# Reshaping a minibinder for a clostridial ferredoxin domain protein

The target is a (2Fe-2S) ferredoxin domain-containing protein from Clostridia.

Target sequence: MRSLEELKAIKEKAEKTISVRENTGASTITVAMGTCGISNGAREVLTAVIEELNTRGLANIHVTQTGCPGLCHKEPIVTVTVPGKNPYMYGKVTPENVKKIIVQHIVNNQPVTEWLVNLEE

Starting minibinder sequence: SEDEEFEEVLEALLVILQAAREDEEELEEFFEHMDFYMEEFEDEEARRELRRLRRVGERIRRRLRRRR

The two are predicted to dock like this:
Amino acid sequence: MRSLEELKAIKEKAEKTISVRENTGASTITVAMGTCGISNGAREVLTAVIEELNTRGLANIHVTQTGCPGLCHKEPIVTVTVPGKNPYMYGKVTPENVKKIIVQHIVNNQPVTEWLVNLEE
Amino acid sequence: SEDEEFEEVLEALLVILQAAREDEEELEEFFEHMDFYMEEFEDEEARRELRRLRRVGERIRRRLRRRR
């Protein structure tokens, strides 16, 4: 029997699986999925991340979600964390931008500096 | 409301797909729930969103089967 409560329980189990993977020391892509982000297309961005990682066979890159970061007018926000380095936060990300972020930042280890959220905002 | 239920379903399916990226058994569970909920919503926009997500799952399944 299928129910929304059953689906939510499966979702919670999946969230624990994702959280355990973050402890493996691999690079992580985090998409902000607060209400503002979703209104600005964050769900489509997350889907594009999953799809591009699959296309490139990048099984060792973790994908996670986070709540609203308090930066609604800069959403969708994607944060890339490479082990041993500070996180890099990208703003106003589109599904089309995801490919370049993955290739340039994760594969080639060169952040896409023109899309980073600026501290002098 | 039905809009709230759809959002909860879509969110849950997306999280489940994230977890199933490298696990064929979990991916088959994703498809079982996806197919059930595609029948539960009549709204065309909702169905289109679910179908798009389902296609991503299908691409993942193809890759996992090739790697075996």

Every structure and binding effect described here is a computed prediction, and nothing has been measured.

## The faces of the binder's helices

What does E26F, in the binder's second helix, do? It raises predicted affinity, and the mutant becomes the running best. The original glutamate only grazes target Arg21, whereas the phenylalanine lies against target Ile10, Lys13, Ala14 and Thr17. These residues line one side of a helix, and their nonpolar parts probably give the ring a surface that a charged group cannot use well. The gain comes even though binder Gln18 loses its hydrogen bond to target Gln65.

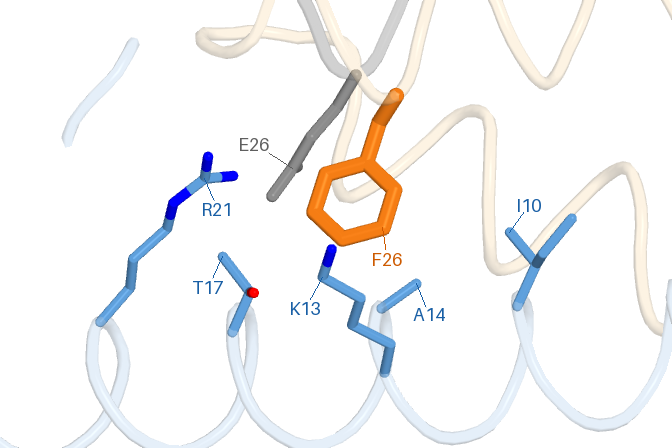
E26F beside target Ile10, Lys13, Ala14, Thr17 and Arg21, with the old side chain in gray, the new one in orange and the target's residues in blue. These views use one predicted model apiece and draw its polar contacts as dashes; some don't hold up in repeat predictions, and the text doesn't count them.

How does a ring fare in the first helix, with Q18Y? This mutant comes out behind in the prediction, so Gln18 stays. Tyrosine keeps the glutamine's contacts with target Ile18, Ile50 and Val63 and adds hydrogen bonds to the target backbone at Ile61 and Val63. However, binder Arg21 loses its own bond to Ile61, and binder Arg59 loses a backbone hydrogen bond to target Asn54. The rigid ring may make its new bonds at the expense of the surrounding fit.

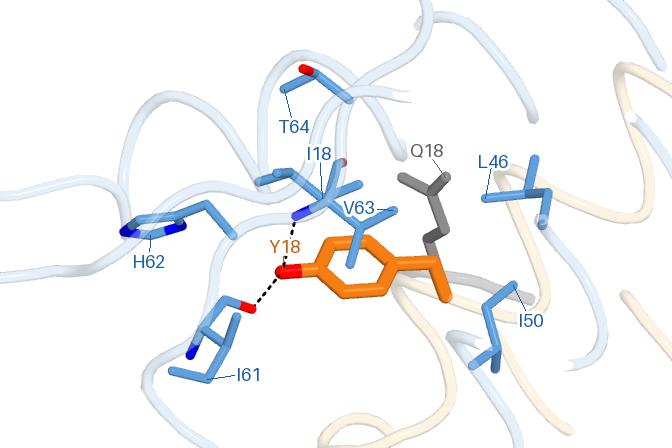
Q18Y among target residues including Ile18, Ile50, Ile61 and Val63.

And what about R59Y, in the third helix? Predicted affinity is lower, and the change is dropped. Arginine rests against target Glu51 and forms a salt bridge with it. Tyrosine still touches Glu51 and keeps the backbone hydrogen bond to target Asn54, but the salt bridge goes, as does another between binder Glu49 and target Arg43. A bulky neutral ring seems a poorer neighbor for this glutamate than a flexible, positive side chain.

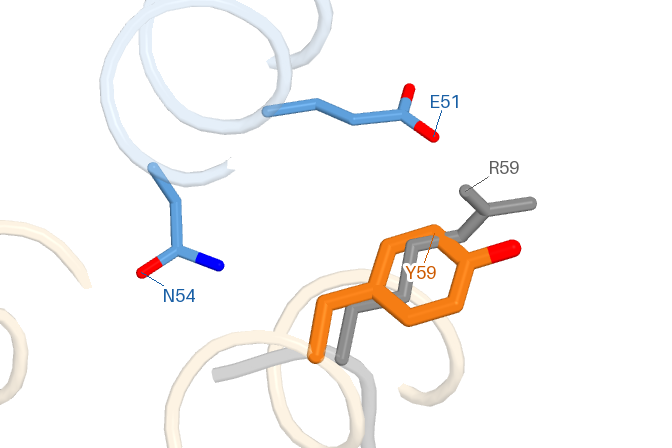
R59Y with target Glu51 and Asn54.

## Around the target's N-terminus

Does E5I, near the start of the first helix, make a difference? The prediction is essentially unchanged, and the running best keeps Glu5. That glutamate only brushes target Leu4, and isoleucine finds no lasting contact at all. A hydrophobic side chain presumably has little to offer where it cannot settle against the target.

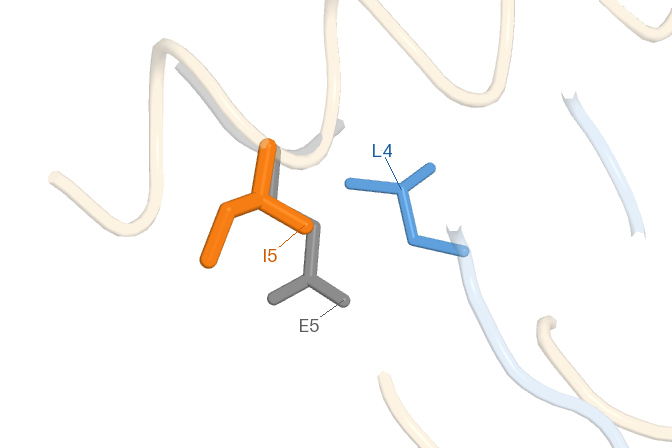
E5I near target Leu4.

What happens with I16L/E32L, which puts a leucine in each of the first two helices? The pair comes out about level with the running best and is not kept. Binder Ile16 touches target Ile10 and Lys11, while Leu16 reaches only Ile10. At position 32, a salt bridge to target Arg2 gives way to nonpolar contact with the same residue. Elsewhere, binder Val15 picks up target Ala14, and binder Glu49 loses its bridge to target Arg43. The two changes may each matter little, or they may cancel.

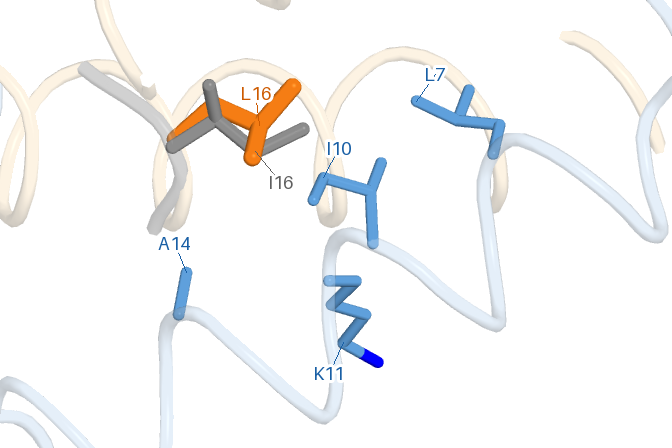
I16L with target Leu7, Ile10, Lys11 and Ala14.

How does the second helix take F36D, which swaps a ring for an acid? Predicted affinity stays about the same, so Phe36 remains. The phenylalanine leans on target Arg2, and the aspartate forms a salt bridge with it instead, while binder Gln18 gains contact with target Leu46. Arginine can pair with either an aromatic face or a negative charge, and here the two appear to be worth roughly the same.

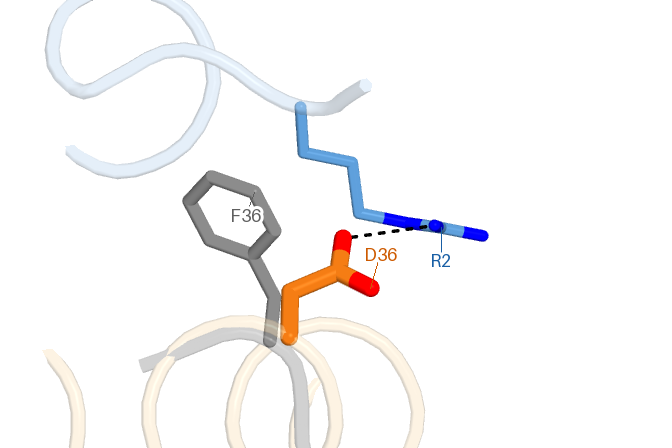
F36D next to target Arg2.

## The binder's third helix

What comes of trimming one carbon with I60V? The mutant falls behind in the prediction and is set aside. Both isoleucine and valine touch target Asn54, so the direct contacts do not explain the result. The shorter side chain may simply fit less snugly. Elsewhere, binder Gln18 gains target Leu46, while binder Glu29 moves close to target Glu6, a meeting of like charges that could carry a cost.

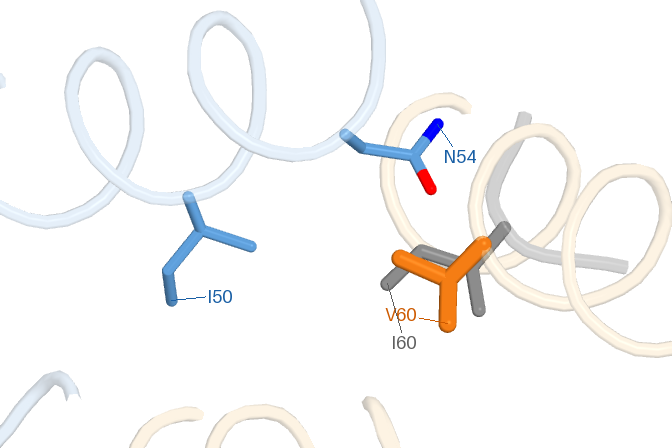
I60V with target Ile50 and Asn54.

One helical turn away, how does V56R fare? Predicted affinity is far lower, and Val56 stays. Valine sits against target Glu51, and arginine forms a salt bridge with that residue while reaching target Thr47. Yet binder Glu49 loses its bridge to target Arg43, and binder Arg59 loses its backbone hydrogen bond to target Asn54. One plausible reading is that this spot suits a compact side chain, and that a long, charged one disturbs how the helix sits by more than a salt bridge can repay.

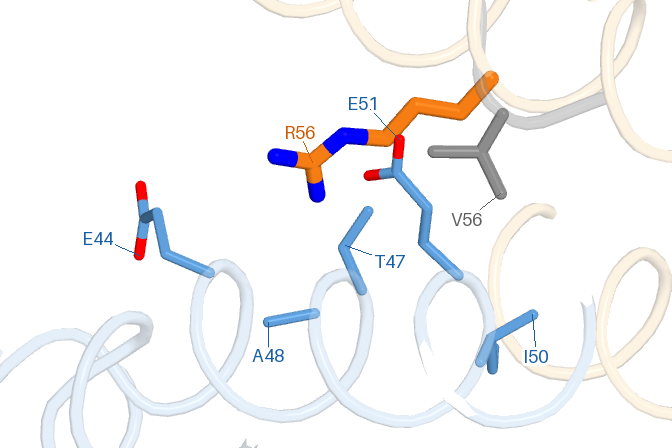
V56R among target Glu44, Thr47, Ala48, Ile50 and Glu51.

## The first helix and its neighbors

What do two aromatic residues, E7W/L13Y, bring to the first helix? Together they come out behind in the prediction, and neither is carried forward. Binder Glu7 forms a salt bridge with target Arg43, which tryptophan exchanges for contact with target Met33, Ile38 and Arg43. Tyr13 settles against target Leu7, which Leu13 hardly reaches. Some contacts appear elsewhere, but binder Tyr37 loses Leu7 and binder Phe26 loses target Ile10. The added bulk may displace useful packing, or the salt bridge may be missed, and the pair cannot tell us which change is responsible.

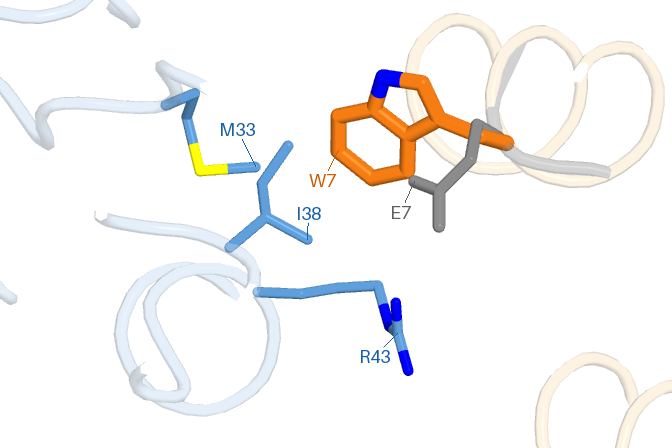
E7W with target Met33, Ile38 and Arg43.

How does the middle of that helix respond to V15S/L17F? The prediction puts this mutant far behind, leaving the running best as it is. Binder Val15 lies against target Lys11 and Glu15, whereas serine keeps Lys11, loses Glu15 and hydrogen-bonds to target Gln65. Phe17 touches target Ile50, just as Leu17 does. Binder Glu11 also stops resting against Lys11, and binder Arg59 loses its backbone bond to target Asn54. Thinner nonpolar packing at position 15, crowding at position 17, or both could account for the drop.

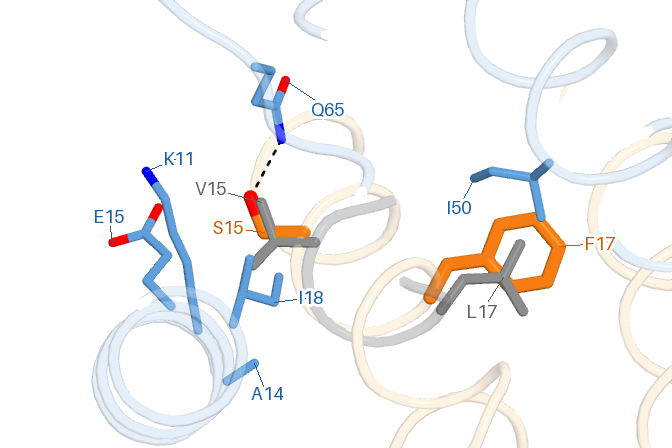
V15S/L17F with target Lys11, Ala14, Glu15, Ile18, Ile50 and Gln65.

At the far end of the helix, what does E22H do? It leaves predicted affinity about where it was and is not adopted. Glutamate touches target Ala59, and histidine keeps that contact, bonds to the Ala59 backbone and reaches target Arg21. Meanwhile, binder Ala19 loses its backbone hydrogen bond to that arginine, binder Glu49 loses its bridge to target Arg43, and binder Glu29 approaches target Glu6. The gains and losses may roughly balance.

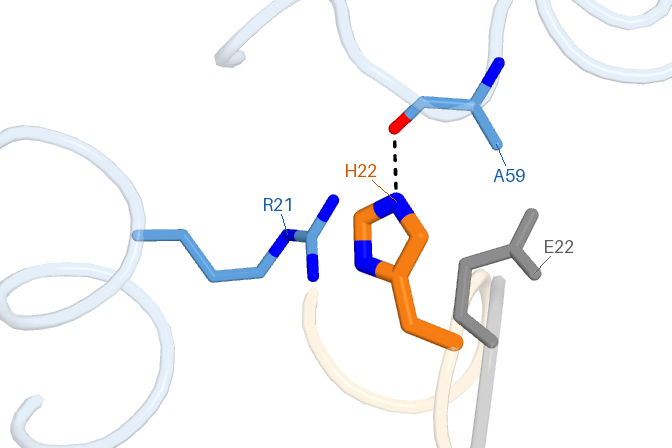
E22H beside target Arg21 and Ala59.

What if asparagine goes there instead, joined by a second-helix change in E22N/Y37F? This mutant comes out ahead in the prediction, and both changes enter the running best. Asn22 replaces the glutamate's contact with target Ala59 by a hydrogen bond to its backbone. Binder Tyr37 bonds to the backbone of target Leu4 and touches Leu7, while phenylalanine, lacking the hydroxyl, nestles against target Ser3, Leu4 and Leu7. Binder Ile16 also gains Leu7. A plain ring may suit these leucines, and a short amide may suit the backbone at Ala59, but neither change is tested alone.

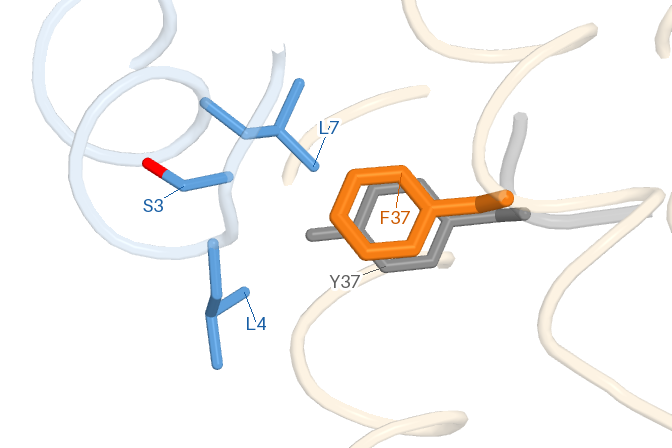
Y37F with target Ser3, Leu4 and Leu7.

Back at position 18, how does Q18M compare? Predicted affinity is higher, so methionine joins the running best. At this stage the glutamine sits among target Ile18, Leu46, Ile50, Val63 and Gln65. Methionine touches Ile18, Leu46, Val63 and Thr64, so the gain does not seem to come from a wider reach. More likely, this mostly hydrophobic pocket prefers a nonpolar side chain to an amide that must give up water. Methionine is also slim and flexible, which may explain why it fares differently from tyrosine.

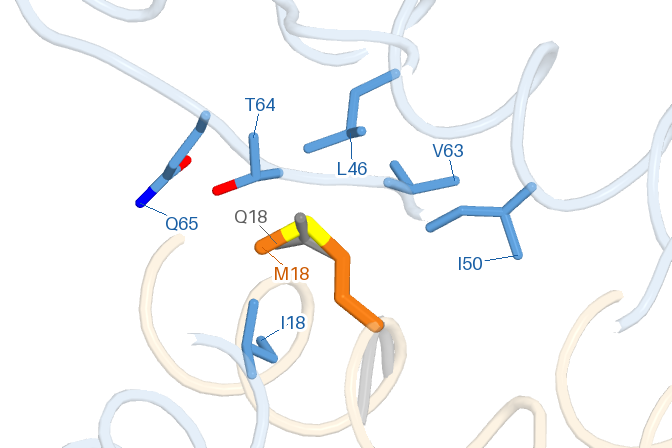
Q18M among target Ile18, Leu46, Ile50, Val63, Thr64 and Gln65.

## The binder's charged side chains

What follows when R21M/R59S removes arginines from the first and third helices? The result is a near tie in the prediction, and both arginines stay. Binder Arg21 touches target Ile50 and Val63 and bonds to the target backbone at Leu58 and Ile61. Methionine instead lies against target Ile50, Leu53, Asn54 and Ala59. Ser59 gives up the salt bridge to target Glu51 but adds a hydrogen bond to Asn54. The new contacts may compensate for the old, so that bridge does not look indispensable.

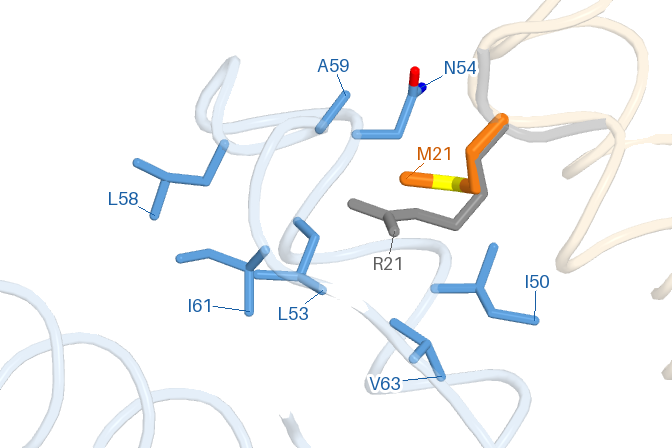
R21M with target residues including Ile50, Leu53, Asn54, Leu58, Ala59 and Ile61.

Does E29L, in the second helix, shift the balance? Predicted affinity hardly moves, and Glu29 is retained. Both side chains touch target Ile10, while in the mutant binder Leu13 gains target Leu7 and binder His33 loses target Glu6. The glutamate's carbon stem may already supply what contact Ile10 can use from this direction.

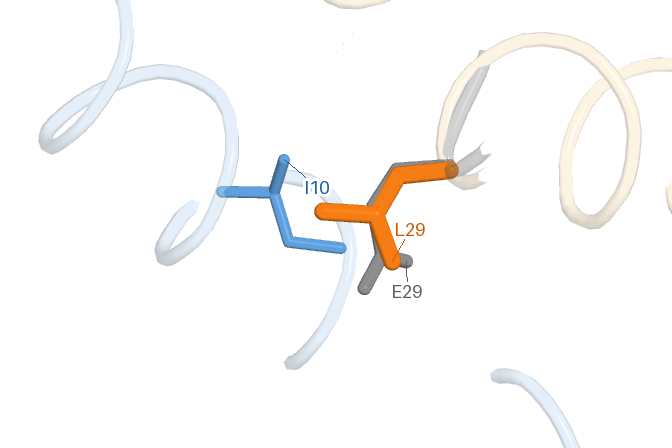
E29L next to target Ile10.

How does leucine do in the third helix, with R63L? It comes out behind in the prediction and is not kept. Arginine both rests against target Asn54 and hydrogen-bonds to it, and leucine preserves only the nonpolar contact. Binder Arg59 and Ile60 lose their links to Asn54 as well, which suggests that Arg63 helps hold this stretch of helix against the target.

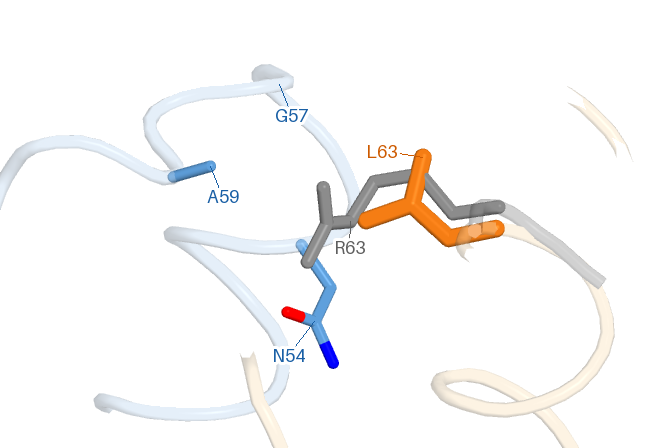
R63L with target Asn54, Gly57 and Ala59.

## The whole interface

The best design overall carries Q18M/E22N/E26F/Y37F. Its predicted affinity is far higher than that of the starting design, and its interface is modelled with confidence.

Final minibinder sequence: SEDEEFEEVLEALLVILMAARNDEEFLEEFFEHMDFFMEEFEDEEARRELRRLRRVGERIRRRLRRRR

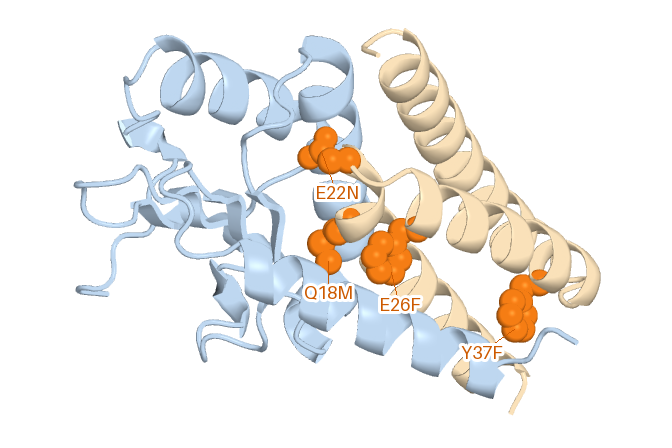
The final complex, with the target in pale blue, the binder in pale orange and the side chains that differ from the start as orange spheres.

For this target, the predictions favor nonpolar side chains where there is a matching surface to receive them. The clearest cases are an aromatic ring at binder position 26, against the target helix from Ile10 to Thr17, and a flexible methionine at position 18, among target Ile18, Leu46 and Val63. Binder Phe37 and Asn22 are favored as a pair, one against the target's N-terminal leucines and the other bonded to its backbone at Ala59.

Along the third helix, the predictions favor keeping a compact valine at position 56 beside target Glu51, with isoleucine at 60 and a hydrogen-bonding arginine at 63 beside target Asn54. In the first helix, they prefer the original Glu7/Leu13 and Val15/Leu17 to the replacement pairs tried.

They argue against tyrosine at binder positions 18 and 59, and most strongly against arginine at 56 and the V15S/L17F pair. The changes tried at positions 5, 29 and 36, like the paired ones at 16 and 32 or 21 and 59, make little difference. Several mutants gain a hydrogen bond or salt bridge and still lose predicted affinity, so a new contact is best weighed against what its neighbors give up.